# Substitutions in a minibinder against cytochrome c

The binder covers a helical face of cytochrome c from Pseudomonadota, where charged and polar side chains surround an exposed phenylalanine and a leucine. All structures and binding outcomes here are computed rather than measured in the laboratory.

Target sequence: MTAVHAQDQHAQHPTSDHDARVVLELTSSERVMILEEMRMFLTGVQKMTGALGQQDMPAVAEAARDMGQKMVHEVPPALRAKLPMEFRQLGFSVHRDFDQIALDADSLKDVSYSLGQLSATLQKCVACHATYQIQTPALNARH

Starting binder: VTLTPEQIARRRAAASAYYDLIESGKVTDDEDEEELFEAYMALRDGPLTDEQVEALEEVLARLR

Backbone model:
């Protein structure tokens, strides 16, 4: 269940025709929803890191809340049921982490503590992106 | 607002219990799930008071 490879990239020579990551089986509309979620994460992390740099702990908490349980709650049950269990567990854990960051930013107001939490959560993002991929089914169907 | 260590621990425990309950799959009724979600959101987004924690704890106890 943890077949994530440290990628040893011979970027100078190999043409990689092989992406061994697990393909998520999604409709076009489900793909759009997942990609929108990824953009919401990028926006949230940008806001959170900006707020950390200004020591604006209420803004840290707000940005973290945007990436927490509300995002999970808005996912359609049919899409959730289609995702692999390990993908769902990792995603759920990420959203849980961001809610924890929000609670702790409000209560502790400690920049370094919140940054450490963010770093640990981002390791989960890295692990997920090293394991899974999304393909464009219409383009792939023409091969 | 400055929370005591005990208040911080209580908030963390209630939030953790919320997540443990939804991960368990035991809450299957849509109205119960929405009630639990709303109580959690009130804790997360609301004022840092014992009232918010107590409200979530009461829902958790009933739906556990």
């Amino acid at each position: 269940m943890t077949a994530v490879h440290a990628q040893d990239q011979h970027a100078q020579h190999p043409t990689s025709d092989h992406d061994a990551r697990v393909v998520l089986e999604l409709t076009s509309s489900e793909r759009v929803m997942i990609l929108e979620e990824m953009r919401m994460f990028l926006t949230g992390v940008q806001k959170m890191t900006g707020a950390l740099g200004q020591q604006d702990m209420p803004a840290v908490a707000e940005a973290a809340r945007d990436m927490g349980q509300k995002m999970v709650h808005e996912v359609p049950p049919a899409l959730r049921a289609k995702l692999p269990m390990e993908f769902r567990q990792l995603g759920f854990s990420v959203h849980r982490d961001f809610d924890q960051i929000a609670l702790d930013a409000d209560s502790l107001k400690d920049v370094s503590y919140s940054l450490g939490q963010l770093s640990a959560t981002l390791q989960k993002c890295v692990a997920c992106h090293a394991t899974y991929q999304i393909q464009t089914p219409a383009l792939n169907a023409r091969h | 607002v400055t929370l005591t260590p005990e208040q911080i621990a209580r908030r963390r425990a209630a939030a953790s219990a919320y997540y443990d309950l939804i991960e368990s799959g035991k809450v299957t009724d849509d109205e119960d799930e929405e009630e639990l979600f709303e109580a959690y959101m009130a804790l997360r987004d609301g004022p840092l008071t014992d009232e918010q924690v107590e409200a979530l704890e009461e829902v958790l106890a009933r739906l556990r």

The binder has 64 residues, and every residue numbered 65 or above belongs to the target. The binder's first helix runs past target F92, R96 and D104, while its second meets R65, Q69, H73 and D99. Each mutant is made from the best design so far, the incumbent, and compared with it.

Mutant 1. S16E+F37K+D45E alters binder S16, which hydrogen-bonds to target R96; F37, which rests against Q69, K70 and H73; and D45, which pairs with R65. Evaluated for predicted binding, the combination is unfavorable. No reliable complex emerges, so the loss cannot be traced to a particular contact.

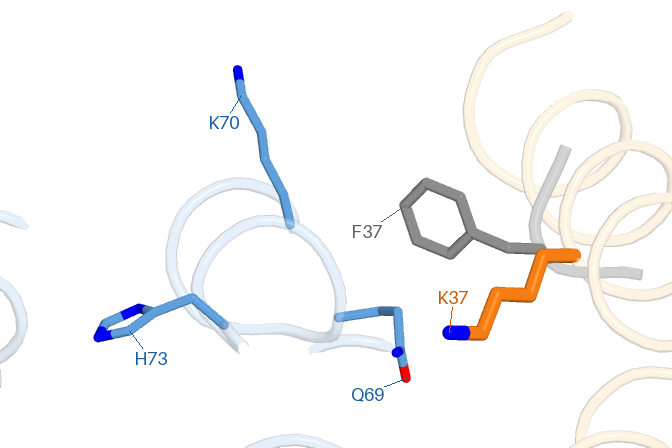
F37K beside target Q69, K70 and H73, with the old side chain gray, the new one orange and target residues blue. Throughout, dashed lines are the polar contacts of just the one model drawn; the description keeps to bonds found in a majority of the models.

Mutant 2. L48K replaces a loop leucine that lies against target D106. According to the prediction, it makes the binder better at holding the target. The lysine keeps the packing and adds a salt bridge to D106, so a positive charge probably suits this acidic neighbor better than hydrocarbon alone. L48K is carried forward.

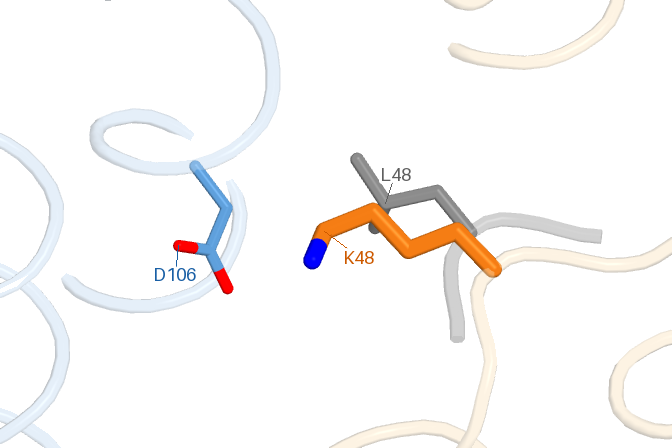
L48K beside target D106.

Mutant 3. S16Q+I22A+F37Y changes the serine bonded to target R96, an isoleucine against F92, and the ring against Q69 and H73. In a word, the predicted effect is neutral, and the incumbent stays. Q16 only grazes R96, A22 loses F92, and Y37 keeps H73. The contacts do not explain why these losses are tolerated.

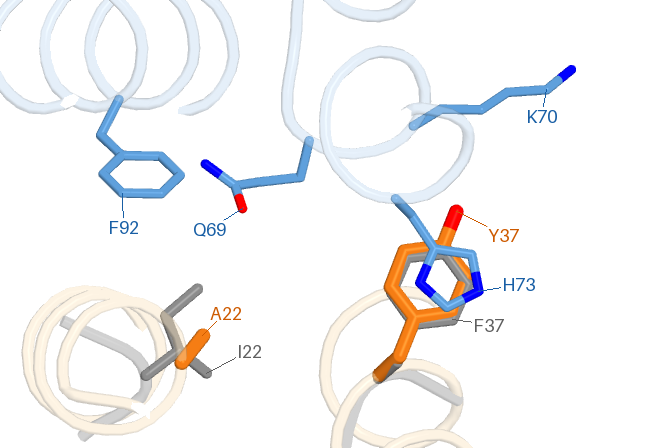
F37Y and I22A with target Q69, K70, H73 and F92.

Mutant 4. F37K alone replaces the ring lying against target Q69 and H73. What it does to modelled binding is weaken it. K37 scarcely reaches H73, and binder I8, E34 and R44 also lose contacts. A slender, flexible lysine probably cannot cover this patch as a broad, flat group does.

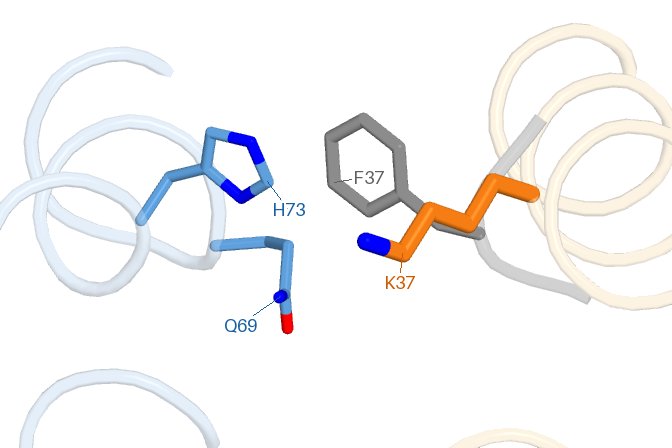
F37K beside target Q69 and H73.

Mutant 5. F37R+R44E changes the same ring and an arginine that pairs with target D99 while sitting near the positive R65. Per the model, recognition probably remains intact, and the incumbent stays. R37 hydrogen-bonds to the Q69 backbone. E44 pairs with R65 but approaches the negative D99, apparently trading one mix of attraction and repulsion for another.

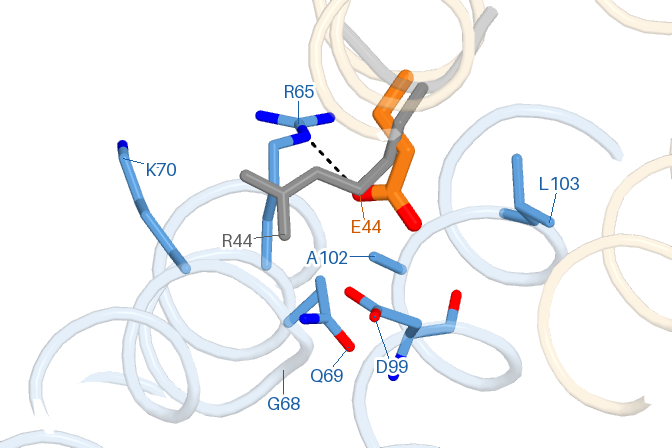
R44E among target R65, Q69, D99 and L103.

Mutant 6. E23V+F37A replaces a glutamate that touches target F92 and pairs with R96, along with the ring against Q69 and H73. Its basic effect is to reduce predicted binding sharply. The binder cannot be placed with confidence, perhaps because shortening both side chains removes support from two helices at once.

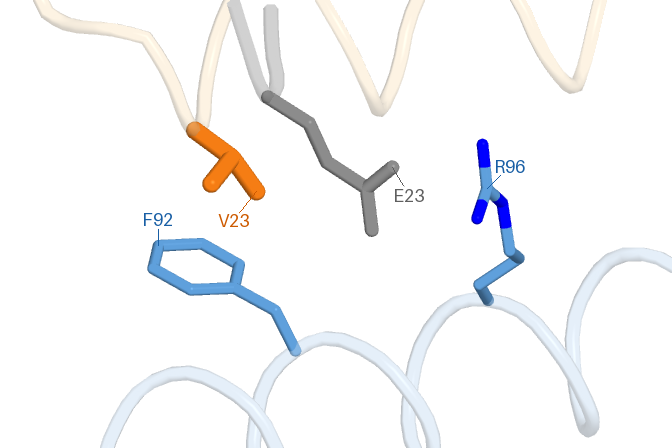
E23V beside target F92 and R96.

Mutant 7. L3F+L43F+R44P changes a leucine with no lasting target contact, another that grazes target L103, and the arginine between R65 and D99. The computed verdict on binding is neutral, so nothing is carried forward. F3 reaches S107, F43 makes no steady contact, and P44 bonds to R65 through its backbone. New packing may offset the lost salt bridge.

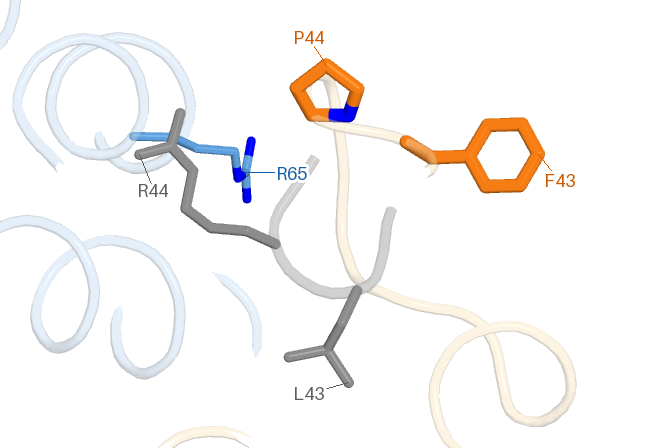
R44P and L43F near target R65, with the old binder superimposed on the new pose.

Mutant 8. D20E lengthens an aspartate that forms a salt bridge with target R96. The prediction is that the binder becomes far worse at holding the target. No dependable pose results. Since the charge is unchanged, the likely cause is geometry: one extra methylene may misplace the carboxylate.

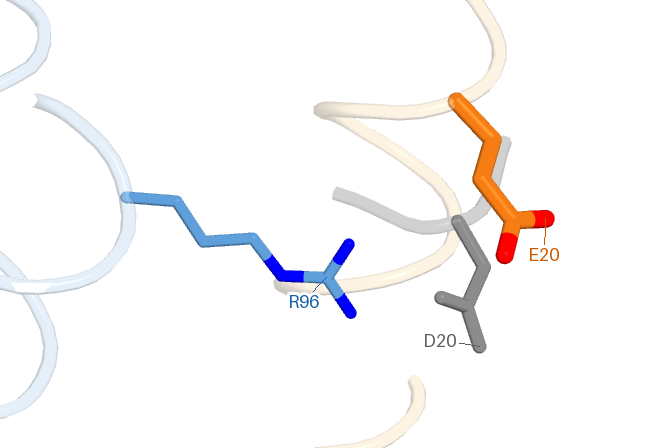
D20E beside target R96.

Mutant 9. A15L+F37T changes an alanine that brushes target L103 and the ring against Q69 and H73. In brief, expected binding is far worse. The model finds no convincing arrangement. Leucine may crowd the interface, or threonine may leave the ring's patch uncovered, and the two effects cannot be separated.

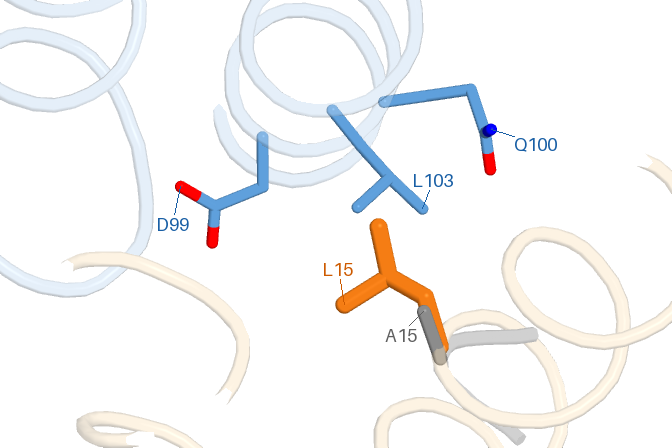
A15L near target D99, Q100 and L103.

Mutant 10. D45S+L63R replaces the acidic partner of target R65 and a third-helix leucine with no steady target contact. What the pair does to predicted binding is weaken it. S45 hardly meets R65, and R63 stays off the target. The missing salt bridge is a plausible cause, though L63R could affect the binder's fold.

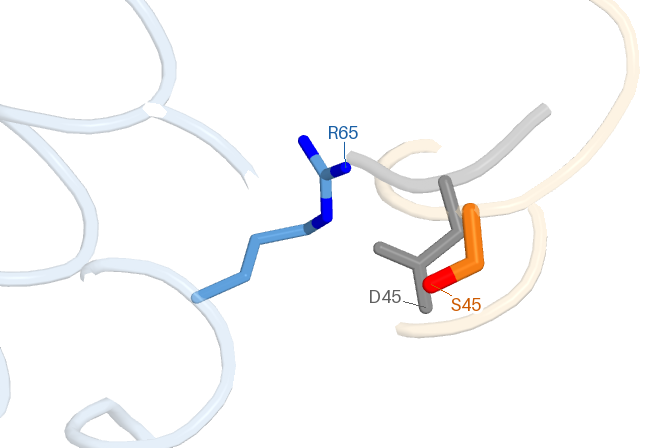
D45S beside target R65.

Mutant 11. I8P+F37L+L43F changes the isoleucine against target S107, the ring against Q69 and H73, and the leucine near L103. Per the model, it probably impairs recognition. P8 keeps S107 and F43 settles against L103, but L37 retains only H73. Reduced coverage there, or proline straining the first helix, could be responsible.

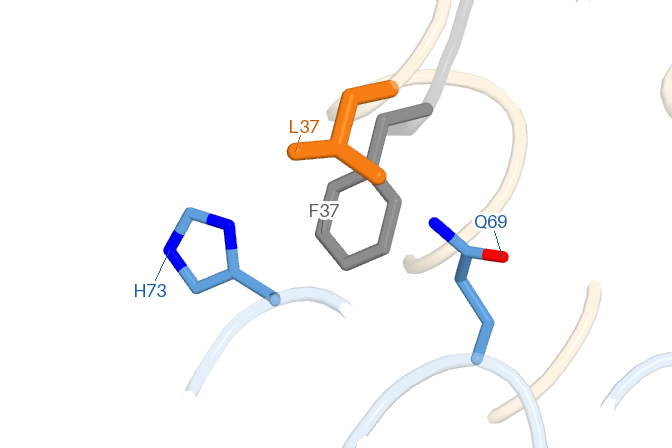
F37L beside target Q69 and H73.

Mutant 12. Y18Q+Y40H replaces tyrosines that pack against and hydrogen-bond to target Q69 and D99, respectively. In essence, it reduces computed binding. H40 keeps both interactions with D99 and also touches Q69, whereas Q18 only skims Q69. This suggests that losing Y18 is the costlier change.

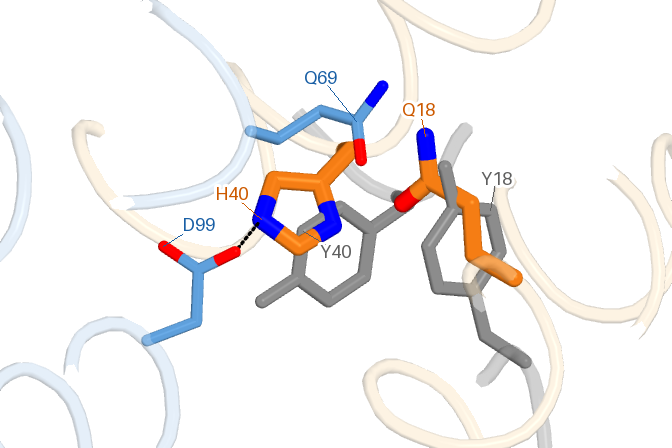
Y40H and Y18Q with target Q69 and D99.

Mutant 13. R12Q replaces the arginine paired with target D104. Evaluated for its effect on modelled binding, it is strongly unfavorable. The complex no longer has a well-defined pose. Glutamine can hydrogen-bond but is shorter and uncharged, which suggests that the salt bridge anchors this end of the helix.

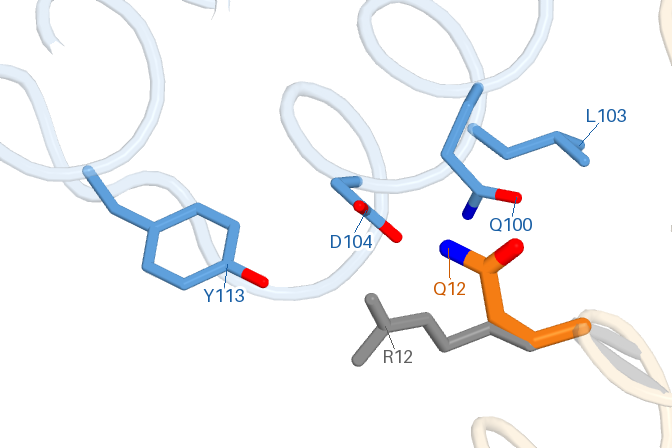
R12Q, overlaid on the earlier design's pose, near target Q100, L103, D104 and Y113.

Mutant 14. E23W+L43F changes the glutamate that meets target F92 and R96, and the leucine grazing L103. According to the prediction, the binder becomes far better at holding the target. W23 gives up the salt bridge but spreads across M85, R88, Q89 and F92, while F43 rests on L103. The broad indole ring plausibly buries more surface, although neither substitution is tested alone. Both are carried forward.

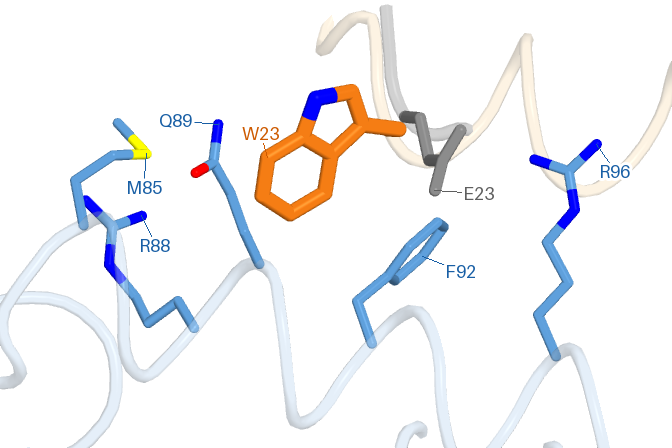
E23W among target M85, R88, Q89, F92 and R96.

Mutant 15. R12L+Y19K+F37Y changes the arginine engaging target D104 and Y113, a tyrosine lying among Q69, F92, R96 and D99, and the ring against Q69 and H73. Summed up, predicted binding is far worse. No trustworthy pose remains. Losing R12 may suffice, as in mutant 13, and removing the central Y19 ring may add to the damage.

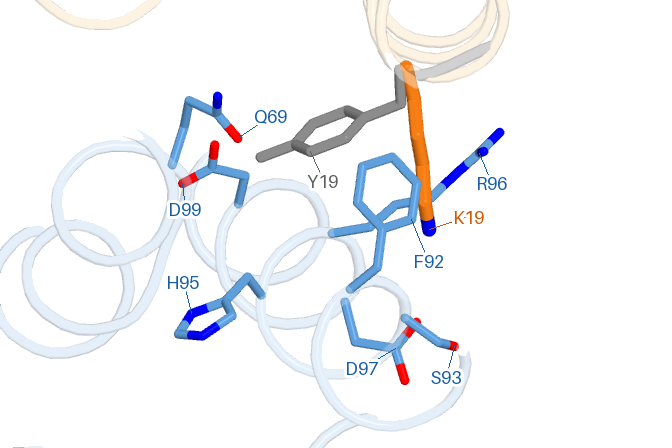
Y19K, overlaid on the earlier design's pose, among target Q69, F92, H95, R96 and D99.

Mutant 16. E34D+D45L alters a glutamate that brushes target H73 and the aspartate paired with R65. What it does to expected binding is weaken it greatly. Neither new residue holds a target contact, binder K48 loses D106, and W23 loses R88. As in mutant 10, removing the acid at position 45 is the likelier cause.

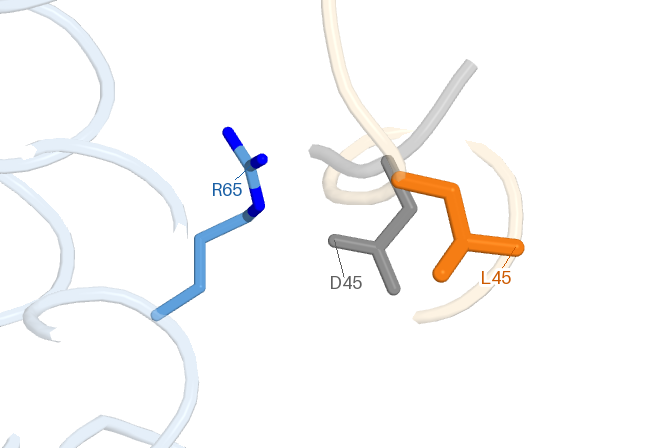
D45L beside target R65.

Mutant 17. A15V+I22V+A55E changes the alanine near target L103, the isoleucine against F92, and a third-helix alanine with no lasting target contact. Per the model, it probably enhances recognition. V15 lies against Q100, V22 keeps F92, and E55 stays off the target. Binder R12 and S16 gain hydrogen bonds to Q100 and R11 reaches L103, although S16 releases R96, F43 leaves L103 and K48 stops packing against D106. A closer fit around Q100 may explain the gain. All three substitutions are carried forward.

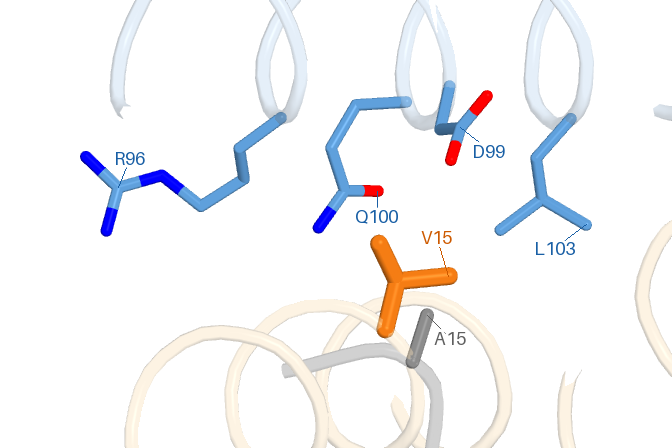
A15V near target R96, D99, Q100 and L103.

The best design overall carries A15V+I22V+E23W+L43F+L48K+A55E. Its interface is modelled with confidence, and it is predicted to bind far better than the starting binder.

Final binder: VTLTPEQIARRRAAVSAYYDLVWSGKVTDDEDEEELFEAYMAFRDGPKTDEQVEELEEVLARLR

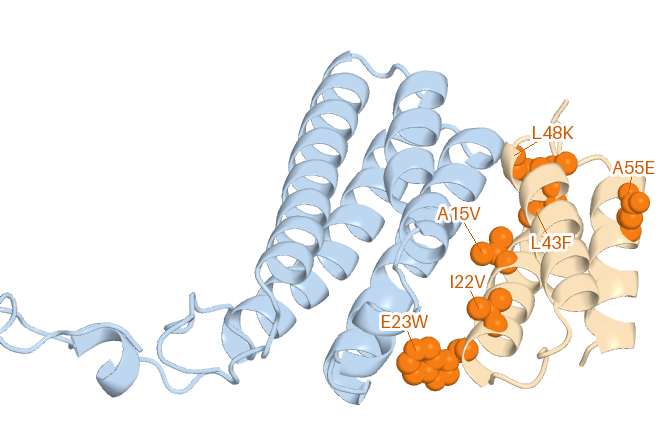
The final complex, with the target pale blue, the binder pale orange and side chains that differ from the start as orange spheres.

The predictions favor a first helix held by two salt bridges, from binder R12 to target D104 and from D20 to R96. Aromatic side chains supply much of the packing: Y18 at Q69, Y19 between F92 and D99, W23 across the patch from M85 to F92, and F37 at Q69 and H73. Valine at position 15 fits beside Q100, and Y40 hydrogen-bonds to D99. Lysine is favored over leucine at position 48, and aspartate appears worth keeping at 45, although neither salt bridge persists in the final model. Position 44 is more permissive, at least in the combinations tried.

The predictions disfavor replacing R12, lengthening D20, or placing lysine at position 37. Mutants with small or aliphatic residues at 37, or without Y18 or Y19, also fare poorly, though each carries other substitutions.